The binder, a nanobody, covers a surface of a DUF1971 domain-containing protein from Sphingomonadales that takes in a strand near the N-terminus, the loop and short helix that follow it, and parts of the neighbouring loops.

Target sequence: MTEPYKSTPEFDQDSLPDALRKAHSTKEGVWGLLVVGKGAVRLVFHEPRREVSVRPGQPAVIPPQAVHHVETDGPMLMHVEFHTHDPSSAAG

Starting nanobody sequence: QVQLVESGGGVVQAGGSLRLSCAASGSLDSDDVMAWYRQAPGNVRRLVAAIDVGTDSANYEDSVRGRFTISRDNAENTVSLQMNSLKPEDTAIYYCNVFPLDGGRPDEDDSWGQGTQVTVSS

Here is the predicted structure of the unmutated complex.
Amino acid sequence: MTEPYKSTPEFDQDSLPDALRKAHSTKEGVWGLLVVGKGAVRLVFHEPRREVSVRPGQPAVIPPQAVHHVETDGPMLMHVEFHTHDPSSAAG
Amino acid sequence: QVQLVESGGGVVQAGGSLRLSCAASGSLDSDDVMAWYRQAPGNVRRLVAAIDVGTDSANYEDSVRGRFTISRDNAENTVSLQMNSLKPEDTAIYYCNVFPLDGGRPDEDDSWGQGTQVTVSS
């Protein structure tokens, strides 16, 4: 399990920044981890197009520079954690 | 790194209004979000409102929607929070923040102001 170097504030369905609802990507070498605390969100990658339903306890990895956006459908709480390594591969 | 200075806090009666201002020194990127947070005594710091630097799109937490308005002045590199219909529950230290949504730099601290106190008396 790795520690993020930075985390966004917690967002709800109303406070989620518009930049995350449109085509967005992280910097080279920067991994995102989308963490849902309540409800669910849909993480949509653009190329190749695929969708991930993200729920509490099932955080989703956002690879560096992958173009994506977030869709909401009802009440939710989420934040994004930023890592310099793939957080899903963390044995330590 | 951007340096932030908040102003505009004070004491106001319930139902009143205040306007907070945050001056940013340094360059902002189109992927940056400028935001206001607040922290009441004994509580964690919580997001109040945010505005995208690139699009000027604004987002608010539920409890302030319709009462607070966040705005930017690009020429003066400032962000403001107009707070109307204030309630005692809005009493808190308000902080200005700039957050890079693309992850920023791993070795860089968060950009926060020093905070400005808002007190709403009944």

Numbering runs sequentially along each chain and follows no antibody scheme. All structures and changes in binding described here come from computation, not from experiment.

In the starting model, the binder's CDR2 meets target S15, D18 and A19. Its CDR3 spreads across target residues Y5 to T8 and reaches P17, H24, K27, F82 and T84, with a salt bridge between binder D110 and target K6. Each variant is built on and compared with the baseline, the best design up to that point, and every replacement is in the binder.

D52E, in CDR2, is predicted to be advantageous. D52 hydrogen-bonds to the backbone of target D18 and A19, at the start of the helix. E52 keeps those bonds and also packs against target P17, D18 and A19. The extra methylene probably gives a closer fit, enough to outweigh the nearby negative charge of target D18. This variant becomes the baseline.

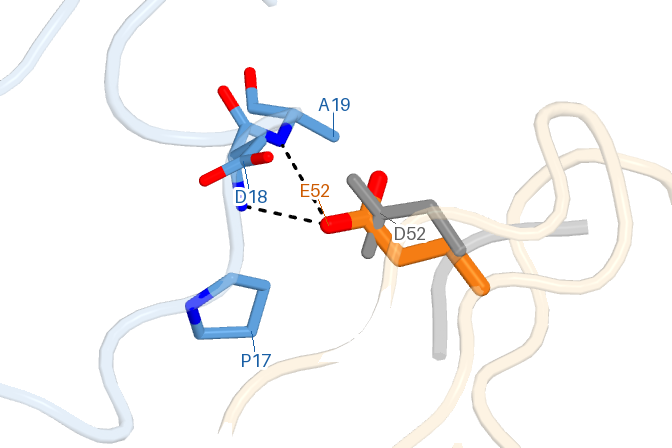
D52E beside target P17, D18 and A19, with the old side chain in gray, the new one in orange and target residues in blue. Throughout, dashed lines are the polar contacts of just the one model drawn; the discussion ignores those that don't recur across predictions.

With G103Y and R105S, both in CDR3, computed binding goes down sharply. In the baseline, the backbone of G103 hydrogen-bonds to target Y5, while R105 only grazes target Y5 and K6. The variant cannot be placed reliably on the target, so its contacts are unknown. Losing glycine may disturb the loop shape behind that bond, but the effects of the two replacements cannot be separated. Neither is kept.

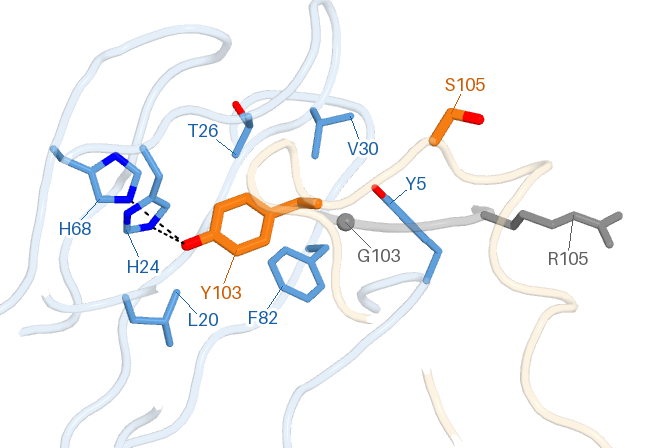
G103Y and R105S, with target residues including Y5, H24, T26 and F82.

D109P, further along CDR3, is predicted to stabilize the complex. Aspartate and proline alike make only marginal contact with target K6, so the local contacts do not explain the gain. Elsewhere, binder framework residue L47 now rests against target P9. Proline restricts the backbone and may favour a loop shape that suits the target. D109P joins D52E in the baseline.

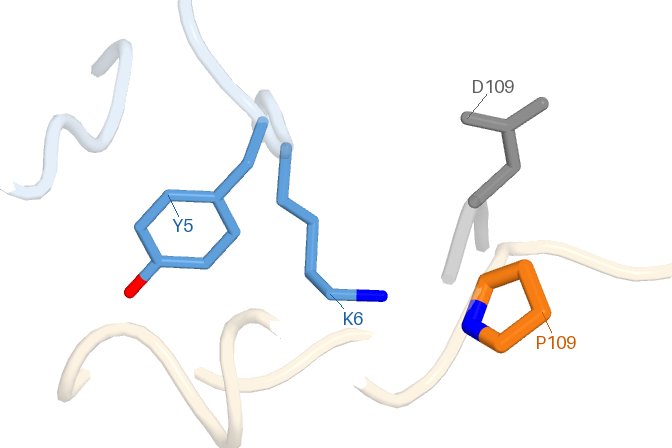
D109P, shown with target Y5 and K6.

E52Y, in CDR2, ranks far worse. The tyrosine still lies against target P17 but gives up the glutamate's hydrogen bonds to the backbone of target D18 and A19. Binder S57 also loses its hold on target D18, and binder F99 trades contact with target F11 for S7. The first turn of a helix exposes backbone NH groups, which a carboxylate probably satisfies better than a bulky phenol can. E52 stays.

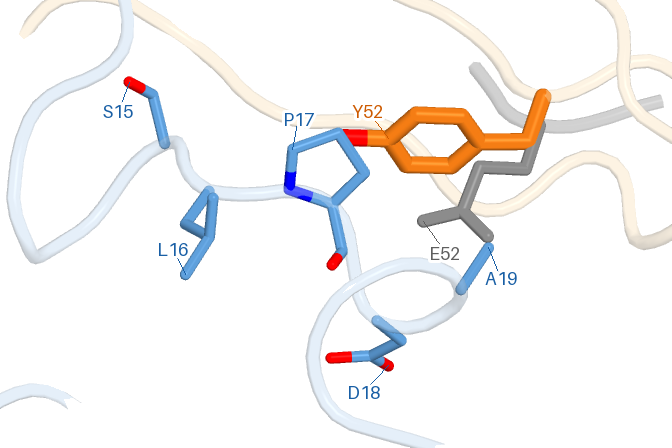
E52Y alongside the target stretch from S15 to A19.

The CDR3 pair F99E and G104W is predicted to be severely damaging. F99 sits against target T8, P9 and F11 in the baseline, and G104 lies at the edge of contact with target Y5 and K27. No dependable binding arrangement emerges for the variant. A charge on a largely nonpolar patch and a large ring in place of glycine are both plausible causes. The baseline is unchanged.

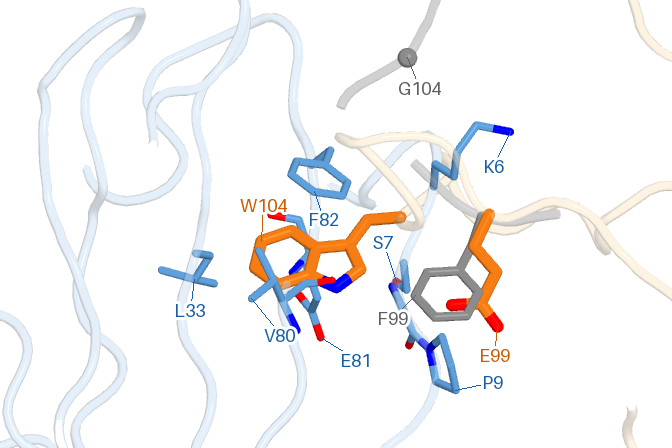
F99E and G104W laid onto the earlier design's pose, with target residues including K6, T8, P9 and F82.

G104V alone, in CDR3, is predicted to destabilize the complex greatly and is dropped. Although the glycine only brushes target Y5 and K27, valine leaves the binder without a credible position on the target. This suggests that the loop needs the small size or backbone freedom of glycine here, which tryptophan would also remove.

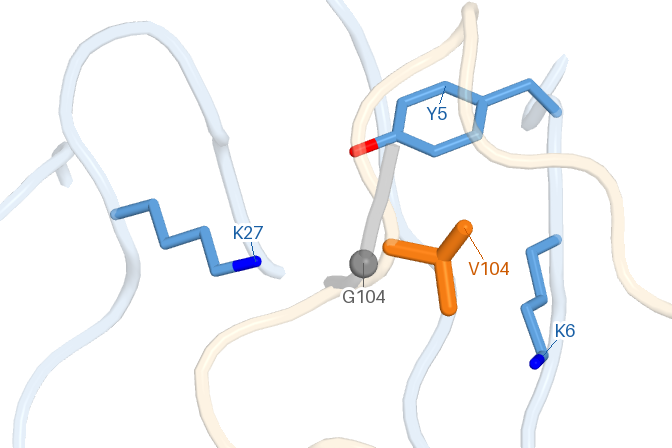
G104V, shown with target Y5, K6 and K27.

Combining E52G in CDR2 with L101W in CDR3 sends computed binding steeply down. L101 packs against target P17 and L20, and its backbone hydrogen-bonds to target H24. In the variant, W101 lies on target A19 instead, and G52 makes no consistent contact. The binder shifts, gaining a salt bridge from its D31 to target K22 but losing the contacts of its Y37 with target P9 and its S57 with target D18. Either replacement could be responsible, and both are discarded.

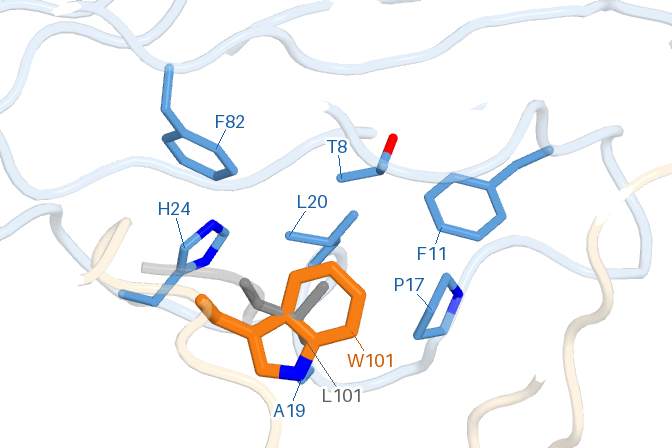
L101W among target residues including P17, A19, L20 and H24.

N59L in CDR2 together with G103F in CDR3 is predicted to be very harmful. N59 hydrogen-bonds to the backbone of target D14 and touches S15, while the G103 backbone bonds to target Y5. The variant's placement is too uncertain for its contacts to be read. A leucine side chain cannot form the asparagine's bond, and an aromatic residue at 103 again accompanies a large loss, but neither effect is isolated. The baseline stands.

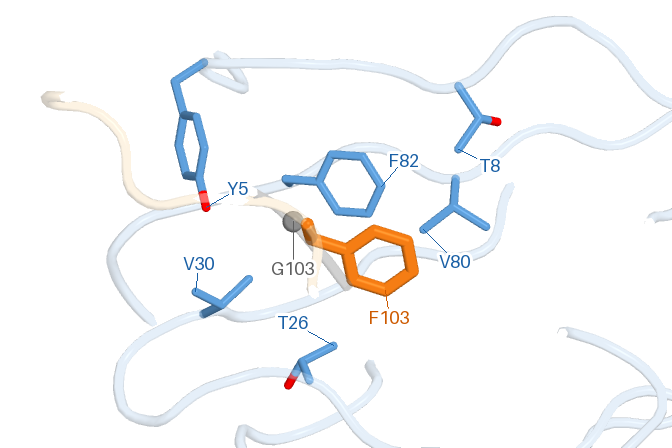
G103F, with target residues including Y5, T26, V30 and F82.

P106F, in CDR3, is predicted to be tolerated, ranking about level with the baseline. Phenylalanine lies against target Y5 and T84, as proline does. The backbone of binder G104 gains a hydrogen bond to target K27, while binder E52 stops packing against target D18. The site appears to have room for a larger ring without rewarding it, and P106 is retained.

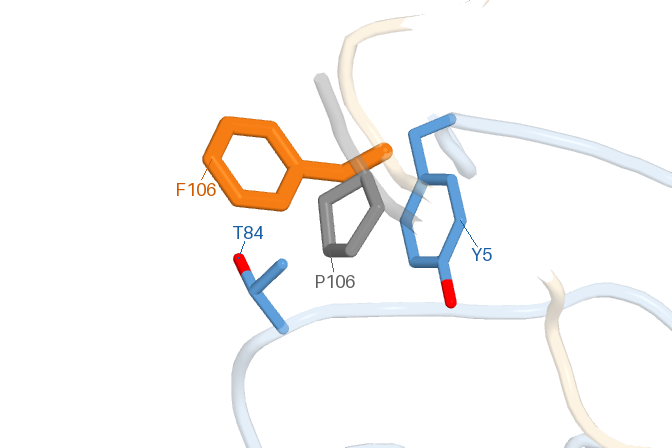
P106F next to target Y5 and T84.

The adjacent CDR3 replacements P100V and L101R rank much worse and are not kept. V100 loses the proline's packing against target K6 and only skims F82. R101 leaves target P17 and L20 to lie against A19 and H24, hydrogen-bonding to the A19 backbone. Binder E52 gains a salt bridge to target K22 but loses its contact with P17 and its bond to the D18 backbone. The new polar contacts apparently fail to repay those lost, though each replacement's share is unknown.

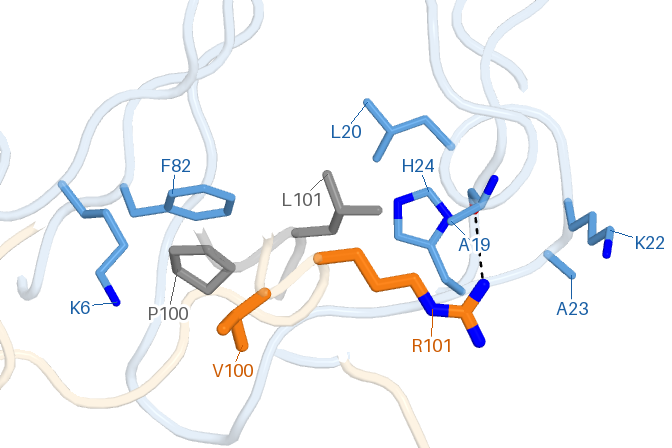
P100V and L101R, with target residues including K6, A19, H24 and F82.

F99L, in CDR3, is predicted to be strongly damaging. Leucine touches the same target residues as phenylalanine, namely T8, P9 and F11. Elsewhere, binder E108 loses its backbone hydrogen bond to target K6, and binder D102 gains contact with target T26. These changes do not readily explain so large a loss, but a flat aromatic ring may cover the patch more fully than a branched chain. F99 remains.

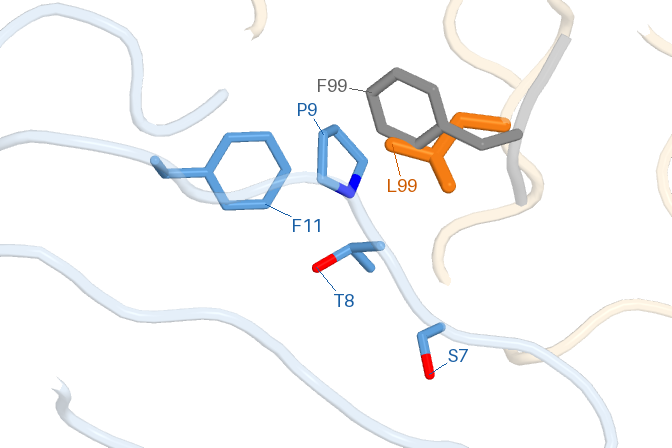
F99L beside target S7, T8, P9 and F11.

Computed binding goes far down with L101F, also in CDR3. The ring keeps contact with target L20 but exchanges P17 for A19, and the backbone bond to target H24 disappears. Binder E52 and S57 lose packing against target P17 and D18 respectively, and binder E108 loses its bond to target K6. Phenylalanine seems too bulky to sit as leucine does, despite being hydrophobic. The baseline keeps L101.

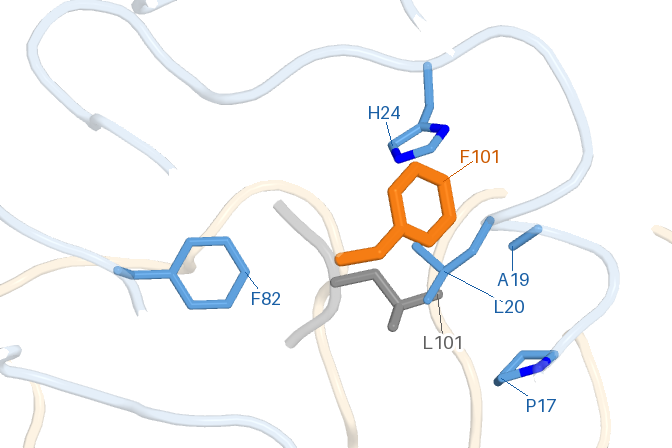
L101F among target P17, A19, L20, H24 and F82.

G54A and D56N, both in CDR2, are together predicted to be helpful. Neither position contacts the target consistently before or after, and the only change noted at the interface is that binder E52 no longer packs against target D18. The contacts therefore leave the gain unexplained. Alanine may steady the loop, or removing a negative charge may ease the approach to an acidic part of the target. Both replacements enter the baseline.

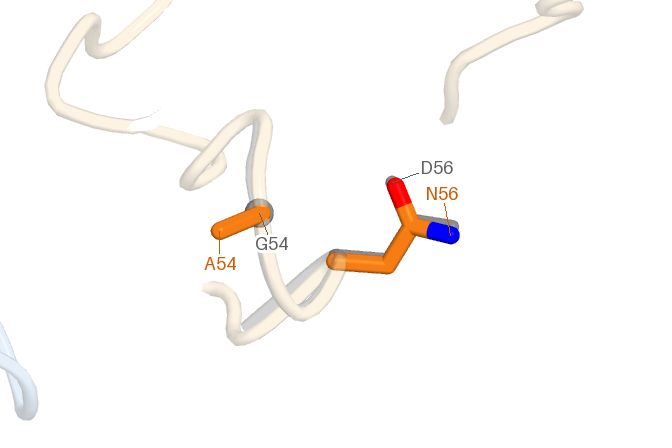
G54A and D56N, with no target residue near enough to be drawn.

F99Y, in CDR3, ranks worse and is not adopted. Tyrosine stays against target P9 and F11 but loses T8, while the packing of binder E52 moves from target A19 to D18. The loss is smaller than with leucine, consistent with a site that prefers an aromatic ring but accommodates the added hydroxyl poorly.

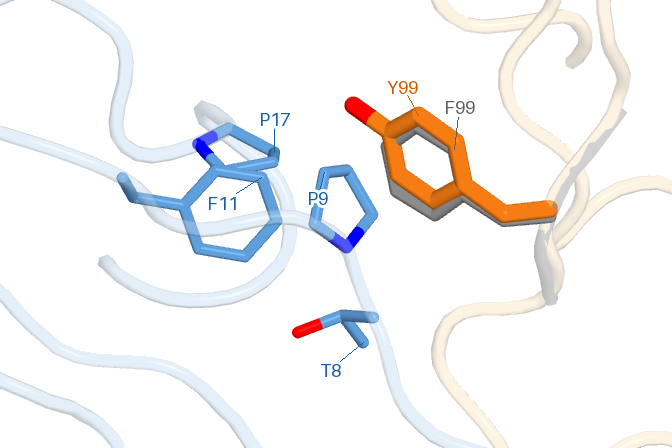
F99Y, shown with target T8, P9, F11 and P17.

At the same position, F99G is predicted to destabilize the complex severely. Glycine gives up the packing against target T8, P9 and F11 and merely grazes K6. The binder moves, and its framework residues Y37 and L47 come away from target P9 and F11 respectively. New salt bridges from binder D31 and D102 to target K27, and a backbone bond from binder P100 to target K6, do not compensate. The ring probably helps seat the neighbouring framework as well as CDR3, and it stays in the baseline.

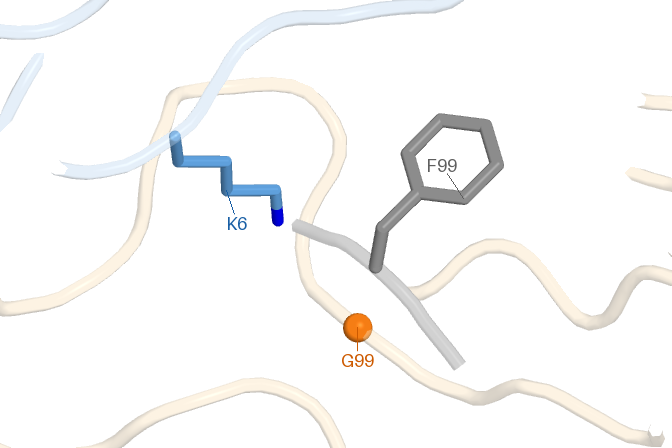
F99G and target K6, with the old binder laid onto the new pose.

L101Y, in CDR3, is predicted to be highly harmful and is set aside. Tyrosine lies against target A19, L20 and H24, without the leucine's contact with P17 or its backbone bond to H24. The tryptophan, arginine and phenylalanine variants show the same drift from target P17 to A19, which suggests that larger side chains do not fit the space leucine occupies.

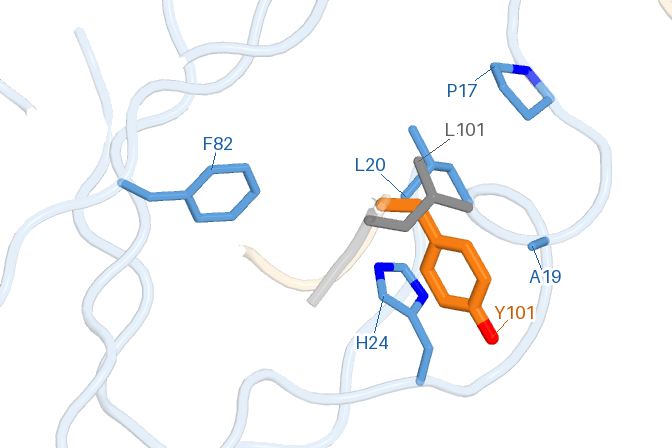
L101Y beside target P17, A19, L20, H24 and F82.

F99R with D102N, both in CDR3, ranks far worse than the baseline. R99 hydrogen-bonds to the backbone of target S7 in place of packing against T8, P9 and F11. D102 rests against target T26 and K27 and shares a main-chain hydrogen bond with K27, whereas N102 makes only glancing contacts. Binder L101 also loses its bond to target H24. Loss of the ring could suffice, given the other results at 99, so the effect of D102N itself is unresolved. Neither is carried forward.

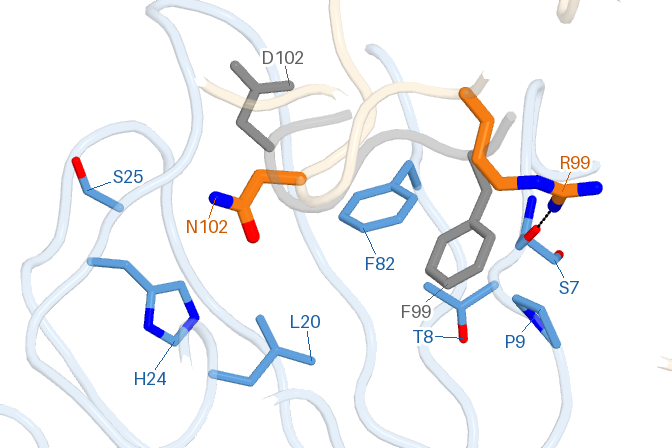
F99R and D102N, with target residues including S7, T8, P9, H24 and S25.

The best design overall carries D52E, G54A, D56N and D109P. It ranks far better than the start in predicted binding, and its interface is modelled with confidence.

Final sequence: QVQLVESGGGVVQAGGSLRLSCAASGSLDSDDVMAWYRQAPGNVRRLVAAIEVATNSANYEDSVRGRFTISRDNAENTVSLQMNSLKPEDTAIYYCNVFPLDGGRPDEPDSWGQGTQVTVSS

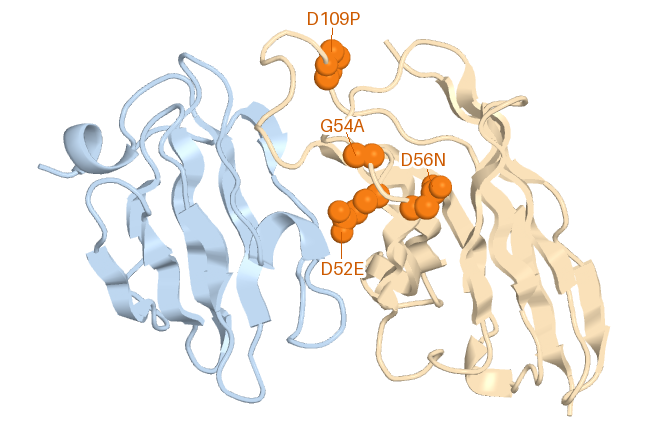
The whole final complex, with the target in pale blue, the binder in pale orange and the side chains that differ from the start as orange spheres.

Against this target, the predictions favour a binder with two closely fitted hydrophobic side chains and an acid at the start of the target helix. Binder position 99 prefers phenylalanine against target T8, P9 and F11, with framework Y37 and L47 packing alongside. Position 101 prefers leucine against target P17 and L20, and position 52 prefers glutamate for the backbone of target D18 and A19. Around these, binder S57 and N59 hydrogen-bond to target D18 and D14, the CDR3 backbone bonds to target Y5, K6, H24 and K27, and binder D110 pairs with target K6.

The predictions also favour binder residues that make little or no contact: glycine at 104, proline at 109, and A54 with N56 as a pair. Position 106 accepts either proline or phenylalanine. The changes to avoid are a non-aromatic or more polar residue at 99, a larger residue at 101, tyrosine at 52 and added bulk at 104. Aromatic residues at 103 are suspect too, although they appear only alongside other replacements. New salt bridges elsewhere are not predicted to make up for losing the fit at 52, 99 or 101.